# Minibinder interface with a bacterial glycosyltransferase 2-like domain-containing protein

Target sequence: MKISIIIPVYNEADNIGRLVNYIFHHRKDSVVEILAIDAGSTDNTMEIARQAGAKTIISPQKGRAAQMNYGASLAQGDILYFIHADTIPPTSFDNDITEAVTEGFEVGRYRTKFNSRKWYLKINAWFTRFDWFVCMGGDQTLFITKGLYEKSGGFRTDMAIMEEFEFVPRVRKLAQYKIFKKPALVSARKYDTNSWWQVQMANKKIVSMYRNGADQQSMVDTYKKMLDYR

Starting binder sequence: NEGFDDDEIDYVLEHGTHKQVAAYLARAMAEARAWHRRKKASGKASPAYVRRAGQQAMWAQWKLELLLGWLEREDNQ

A model of the two together, with the target as the first chain:
């Protein structure tokens, strides 16, 4: 089975090189390509990704869902593995994924570990063993078979926010979902610029708005208003 | 560390059953609420600090309710 790594990027010069180098160092023969799909970075992101050995491609449409779909359309592997640039999967990631697919799981993710000693982040991370924490809380890794991805129709490109929260429940109706016991190391960077409480209140509000059928622009505006202190 | 001991939380999250984590959260929530009431009553802590302690208790309650709901569904299977 062949794995295509898809990394949506936007101004990730500080992270992308480390991630691409990490993947090449730990991959087995199953990983056949690394696609860095850019949304118009203005820093050295794409040059660093290319120098580390990734295939660098500019997405024709902005937005993380559009970047992921475009990467999927170019991917040659049987399995798509979506990784955010500021996330590091376990060293065993390709064996873990290929084994899960052999066992009949067509979609899945790792649990989360934050690089932080803050108790509330440890508790948040612990809850990622449950699938009901897939929304807004942090970056995640997602593997999916190309066949399931195509059957599902992919990510909704009209979603600037909550794209994985919509996608995962939809594909779970079609296939068994795997949550690995091993964690991926996920960025806590939004907690660097916002109080922990503001993040929790924003996440809860956005989930409530989504459940009540709020439109995307309303959710994006609300989230930015609750968290934007730049 | 407003009701949470770093060594204790690491141990419970690493080794505890889901029921043990729920019990830990319930105790930590009760301690956080008691601490919040004492600081509010004292008048010595800043308003922002007292508000944060109250919000911490509310967050812990939310997480506990999610876990207890899941445990109830698990026990019914």
């Amino acid at each position: 089975m062949k794995i295509s790594i898809i990394i949506p990027v936007y101004n990730e010069a500080d992270n992308i090189g480390r991630l691409v180098n990490y993947i090449f160092h730990h991959r087995k023969d199953s990983v056949v390509e690394i696609l860095a799909i850019d949304a118009g970075s203005t820093d050295n992101t794409m040059e660093i990704a290319r120098q580390a050995g990734a295939k660098t491609i500019i997405s024709p449409q902005k937005g993380r869902a559009a970047q992921m779909n475009y990467g999927a359309s170019l991917a040659q592997g049987d399995i798509l593995y979506f990784i955010h640039a500021d996330t590091i999967p376990p060293t065993s990631f390709d064996n873990d994924i290929t084994e899960a697919v052999t066992e009949g799981f067509e979609v899945g993710r790792y649990r989360t570990k934050f690089n932080s000693r803050k108790w509330y982040l440890k508790i948040n991370a612990w809850f990622t063993r449950f699938d009901w924490f897939v929304c807004m809380g942090g970056d995640q890794t997602l593997f999916i078979t190309k066949g399931l991805y195509e059957k599902s129709g992919g990510f909704r490109t009209d979603m600037a926010i909550m794209e994985e929260f919509e996608f995962v429940p939809r594909v779970r109706k079609l296939a068994q979902y795997k949550i690995f016991k091993k964690p991926a190391l996920v960025s806590a960077r939004k907690y660097d610029t916002n109080s922990w409480w503001q993040v929790q209140m924003a996440n809860k509000k956005i989930v409530s708005m989504y459940r009540n059928g709020a439109d995307q622009q309303s959710m994006v505006d609300t989230y930015k208003k609750m968290l934007d202190y730049r | 560390n407003e009701g949470f001991d770093d060594d204790e939380i690491d141990y419970v999250l690493e080794h505890g059953t889901h029921k043990q984590v729920a019990a830990y959260l319930a105790r930590a929530m009760a301690e956080a609420r008691a601490w919040h009431r004492r600081k509010k009553a004292s008048g010595k802590a800043s308003p922002a600090y007292v508000r944060r302690a109250g919000q911490q208790a509310m967050w812990a309650q939310w997480k506990l309710e999610l876990l207890l709901g899941w445990l109830e569904r698990e026990d019914n299977q």

All structures were generated by a model, and the effects on binding were predicted from them rather than measured.

## Helix 3 and the target's aromatic surface

Step 1 made Q55V in binder helix 3, where the glutamine lay against target W197. The predicted takeaway was that binding deteriorated, so the starting design remained the current lead. The variant could not be placed reliably on the target. Valine is short, branches close to the backbone and is a poor helix former, any of which may have hurt.

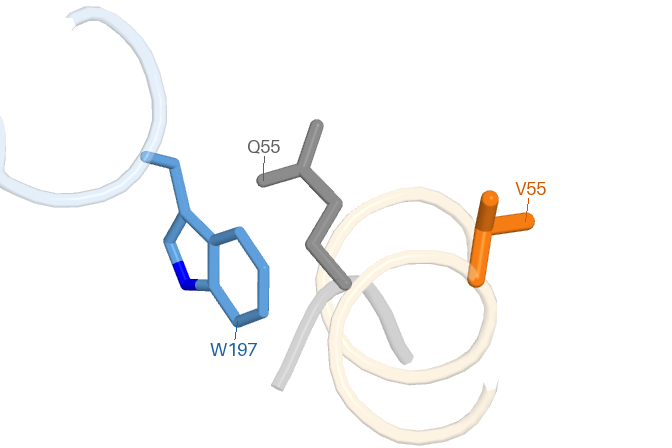
Q55V overlaid on the earlier design's pose beside target W197, with the old side chain in gray, the new one in orange and the target in blue. Throughout, dashed lines are the polar contacts of just the one model drawn; the text counts only contacts that most of the models share.

Step 2 made M58E, replacing a helix 3 methionine that only grazed target M201. According to the model, this likely enhanced binding greatly, and the variant became the current lead. The glutamate rested against target M201 and formed a salt bridge with target K204, while binder Q55 also reached M201 and binder Q56 left target W119. Pairing an acid with the lysine probably explained the gain.

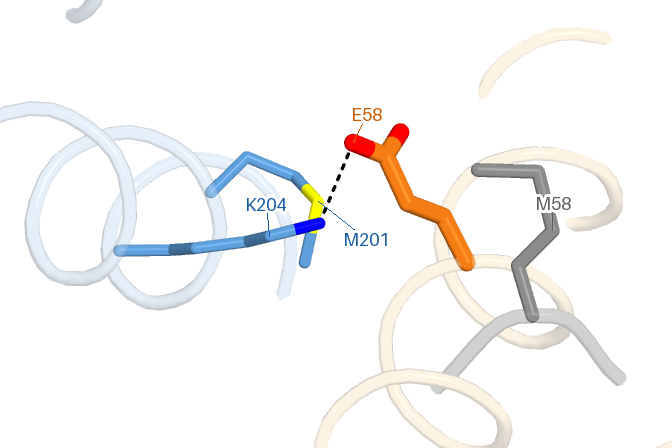
M58E with target M201 and K204.

Step 3 made L67H farther along helix 3, where the leucine sat among target W126, F127 and F130. This binder was predicted to underperform the current lead by a wide margin and was dropped. Its placement was too uncertain to assign contacts, but a polar imidazole was probably a poor substitute for leucine in this aromatic cluster.

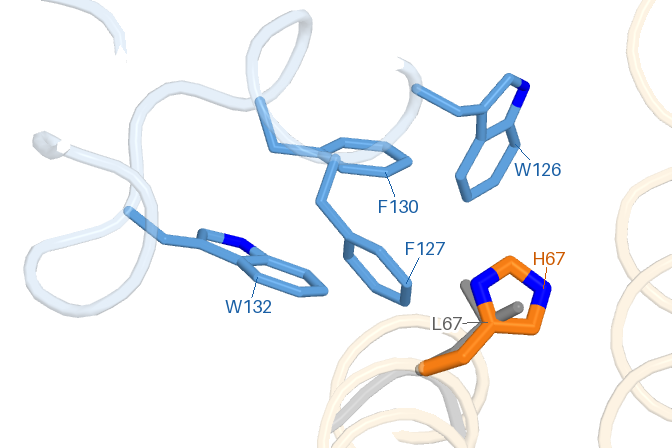
L67H with target W126, F127, F130 and W132.

Step 4 made A60L at a helix 3 alanine with no consistent target contact. In the model, the mutation appeared to leave the binder better at binding, and it was carried forward. The leucine reached target W119, and binder R52 gained a hydrogen bond to target N194. The larger side chain likely covered hydrophobic surface that alanine had left open.

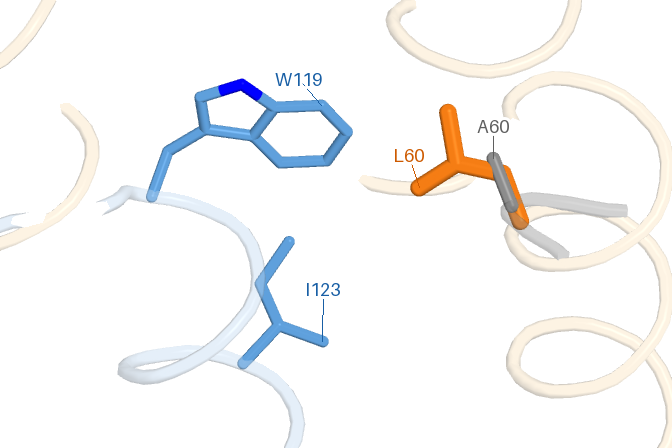
A60L with target W119 and I123.

## The three helices around target W119, W126 and W197

Step 5 made D6E+H18M+Q55L. Binder D6 in helix 1 had brushed target K122, H18 in helix 2 had touched target W126 and F130, and Q55 had touched target M201. The prediction: binding held about steady versus the current lead, which was retained. E6 formed a salt bridge with target R117, M18 kept the histidine's partners, and L55 met target W197 and M201. Possibly offsetting these gains, binder R52 lost its hydrogen bond to target N194 and binder E58 came away from target M201.

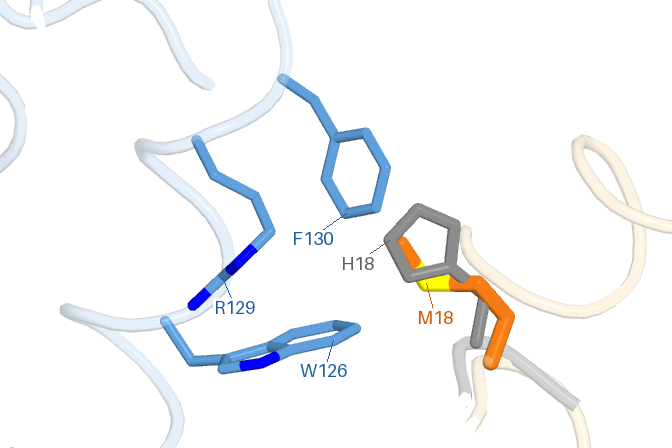
H18M with target W126, R129 and F130.

Step 6 made L67Q, again replacing the leucine nestled against target W126, F127 and F130. The upshot was a large fall in predicted binding, and the leucine stayed. Glutamine still touched target W126 and F127 but missed F130, and new contacts from binder K63 to target I123 and binder L66 to target F127 did not compensate. Together with L67H, this suggested that the position needed a nonpolar side chain.

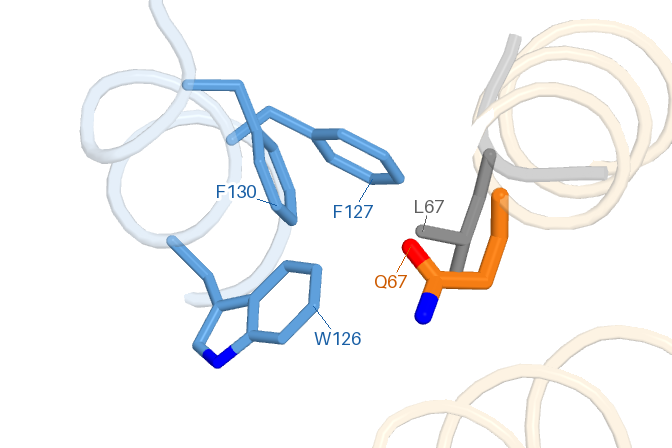
L67Q with target W126, F127 and F130.

Step 7 made L13W+R52H+W70L. In helix 1, L13 had contacted target K122, I123 and W126, with a backbone hydrogen bond to W126. In helix 3, R52 had touched target W197 and hydrogen-bonded to target N194, and W70 had lain against target F130 and W132. The model indicated that the combination likely diminished binding sharply, and it was discarded.

W13 lost target K122, H52 exchanged target N194 for T193 and hydrogen-bonded to W197, and L70 kept the tryptophan's partners. Target F127 and W132 picked up contacts from binder L66 and R73, but binder I9, L25 and Q55 lost target I123, F127 and M201, respectively. The bulky W13 may have disturbed nearby packing, although none of the mutations was tested alone.

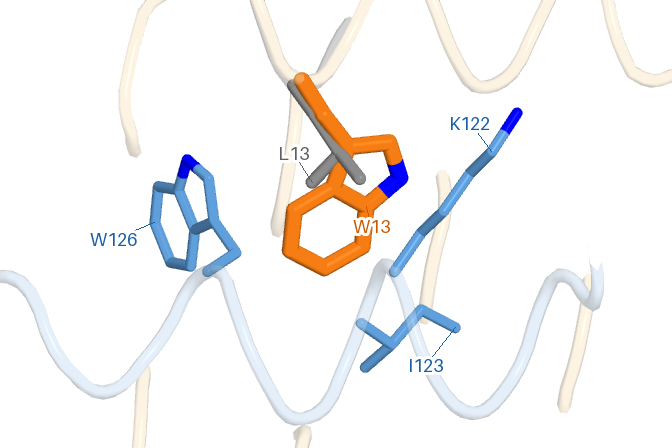
L13W with target K122, I123 and W126.

Step 8 made D6V+Q55M+W70Q. D6 had only skimmed target K122, Q55 had met target M201, and W70 had rested on target F130 and W132. This binder was predicted to outbind the current lead and replaced it.

V6 fitted against target R117, W119 and K122, and M55 stretched across target W197, Q198 and M201. Q70 kept both aromatic partners and added a hydrogen bond to target W132. Elsewhere, binder D7 formed a salt bridge with target R117, D10 settled against target K122, and W59 hydrogen-bonded to target Q200, while I9 left target I123. Broader packing and new polar contacts probably both helped, but the credit belonged to the set as a whole.

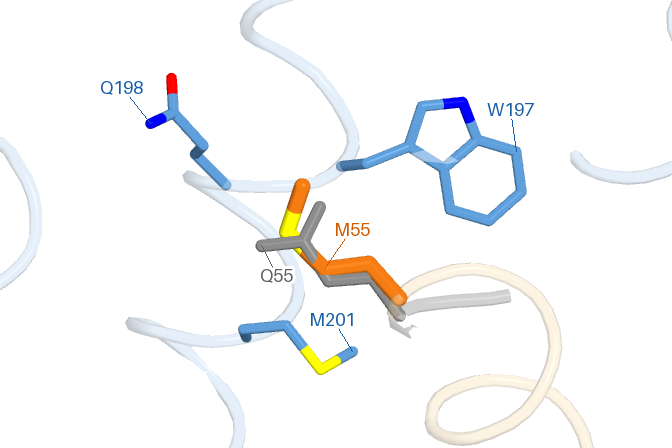
Q55M with target W197, Q198 and M201.

## Helix 1 along target K122, with sites on helices 2 and 3

Step 9 made V6L, enlarging the residue that touched target R117, W119 and K122. The modelled binder appeared no better or worse at binding, so valine was kept. Leucine touched the same residues, while binder D7 lost its salt bridge to target R117. The site seemed to accept either aliphatic side chain, with no reward for the extra carbon.

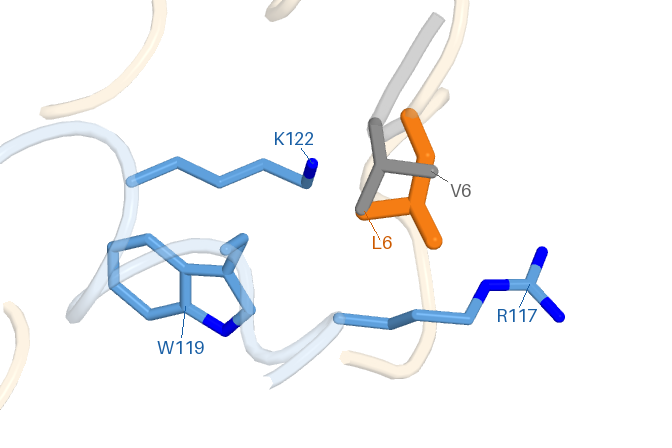
V6L with target R117, W119 and K122.

Step 10 made V6A+D10E+L25W. V6 had contacted target R117, W119 and K122, D10 had formed a salt bridge with target K122, and L25 in helix 2 had met target I123 and F127. The computed result: binding deteriorated greatly, and the current lead stood.

A6 no longer reached target R117, while E10 and W25 kept their predecessors' partners. Binder I9 traded target K122 for I123, and binder W59 lost its hydrogen bond to target Q200. Too little bulk at position 6 or too much at 25 could have been responsible, and the longer acid at 10 could not be ruled out.

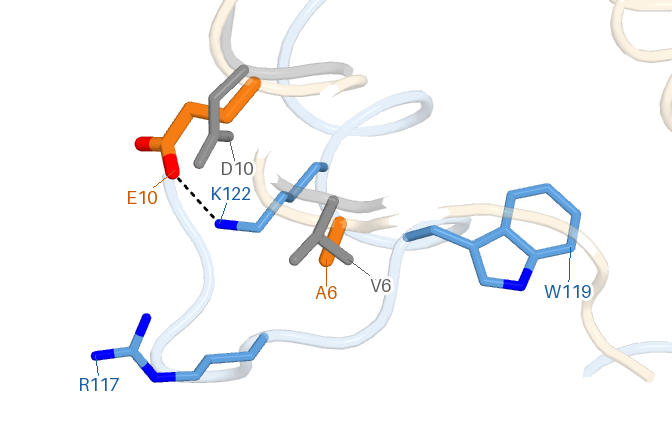
V6A+D10E with target R117, W119 and K122.

Step 11 made L13I+M55W+Q70I. L13 had touched target K122, I123 and W126, M55 had spanned target W197, Q198 and M201, and Q70 had met target F130 and W132. The takeaway was that predicted binding stayed about level, and the set was not adopted.

I13 lost target I123, which binder I9 picked up in place of K122. W55 covered the same residues as methionine, I70 kept the packing without the hydrogen bond, and binder Q56 left target W119. Either each mutation was tolerated or their effects cancelled.

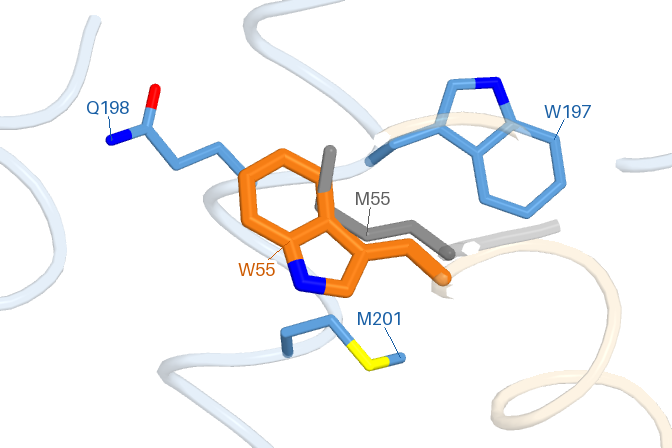
M55W with target W197, Q198 and M201.

## The periphery and the middle of helix 3

Step 12 made M29A+L71V+R73M. Neither M29 in helix 2 nor L71 in helix 3 had a persistent target contact, and R73 only just reached target W132. Going by the model, the set likely enhanced binding, and it entered the current lead. None of the new residues engaged the target consistently, although binder I9 regained target I123. The contacts did not readily explain the result, which may have reflected a shift in how the binder's helices sat together.

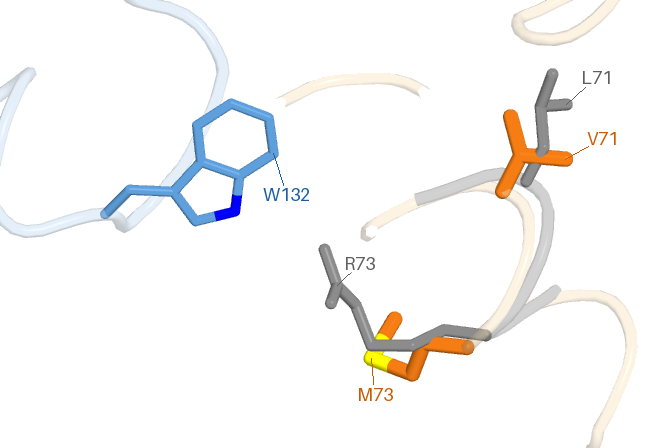
L71V+R73M with target W132.

Step 13 made Q56K at a helix 3 glutamine that bridged target W119 and W197. The binder with this mutation was predicted to underperform the current lead and was set aside. Lysine touched both tryptophans, but binder V6, I9 and R52 lost target R117, I123 and W197, respectively. An extra positive charge one turn from binder R52 may have unsettled the fit.

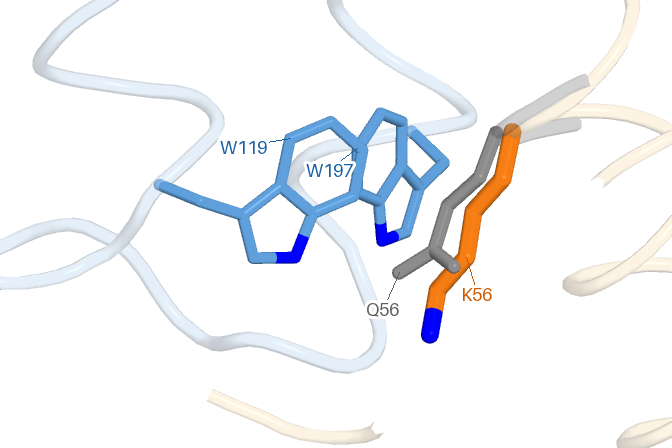
Q56K with target W119 and W197.

Step 14 made K63L, replacing a helix 3 lysine that leaned on target F127. In the model, this appeared to leave the binder worse at binding, so lysine was retained. Leucine still met target F127, but binder V6 lost target R117, W62 lost target N203, and W59 lost its hydrogen bond to target Q200. A long, flexible side chain with a polar tip may have suited this partly polar area better than a branched hydrocarbon.

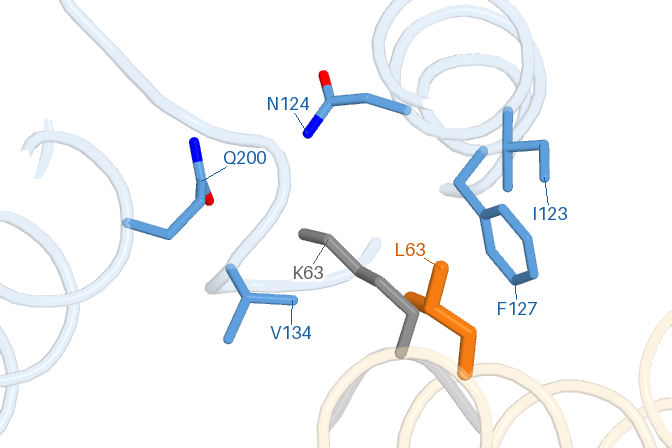
K63L with target I123, N124, F127, V134 and Q200.

Step 15 made E2D in the binder's N-terminal loop, where the glutamate had no lasting target contact. The prediction: binding was essentially unchanged, and the current lead was kept. Aspartate found no regular partner either, though binder I9 slipped off target I123. Exchanging one acid for another outside the interface probably mattered little.

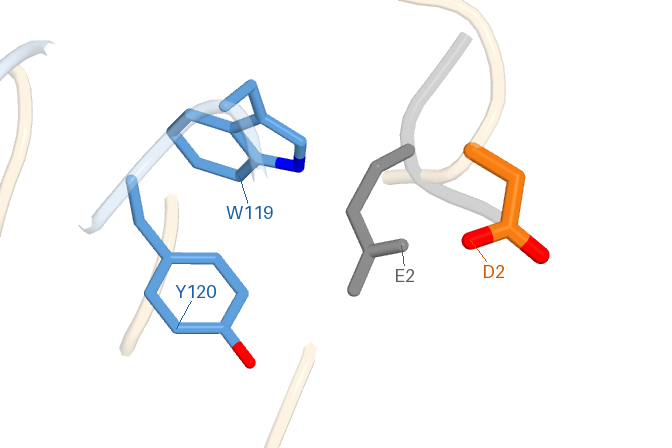
E2D with target W119 and Y120.

## The whole interface

The best design carried D6V+M29A+Q55M+M58E+A60L+W70Q+L71V+R73M. It was predicted to bind far better than the starting design, and its interface was modelled with confidence.

Final binder sequence: NEGFDVDEIDYVLEHGTHKQVAAYLARAAAEARAWHRRKKASGKASPAYVRRAGMQAEWLQWKLELLLGQVEMEDNQ

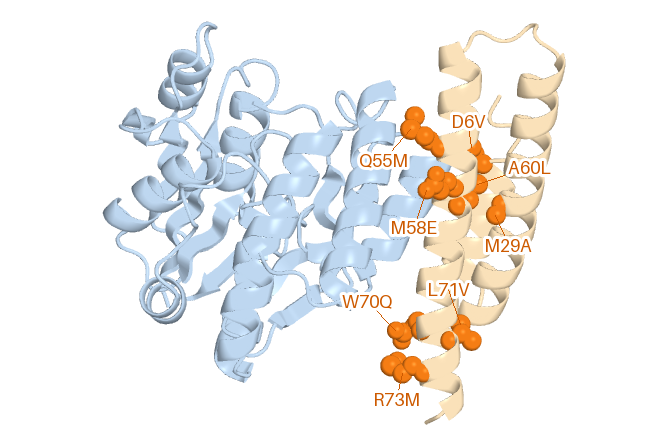
The final complex, with the target in pale blue, the binder in pale orange and the side chains that differ from the start as orange spheres.

The predictions favored hydrophobic coverage of the target's aromatic residues, bordered by acids facing its basic ones. Binder W59 sat at the center, between the target's W119 and W197 helices, with binder W62 nearby on target V134, N203, K204 and V207; neither was varied. Single mutations supported an acid at binder position 58 for target K204, leucine at 60 for target W119, and leucine at 67 for target W126, F127 and F130.

Evidence from combined mutations was less direct. It favored valine at binder position 6, where leucine did about as well, along with leucines at 13 and 25, a long nonpolar residue at 55, and a glutamine at 70 that could both pack and hydrogen-bond. Binder D7 and D10 paired with target R117 and K122.

The predictions argued most strongly against polar residues at binder position 67, and also against valine at 55, lysine at 56 and leucine at 63. Tryptophan at 13 or 25 was suspect, since each appeared only in a combination with much weaker predicted binding.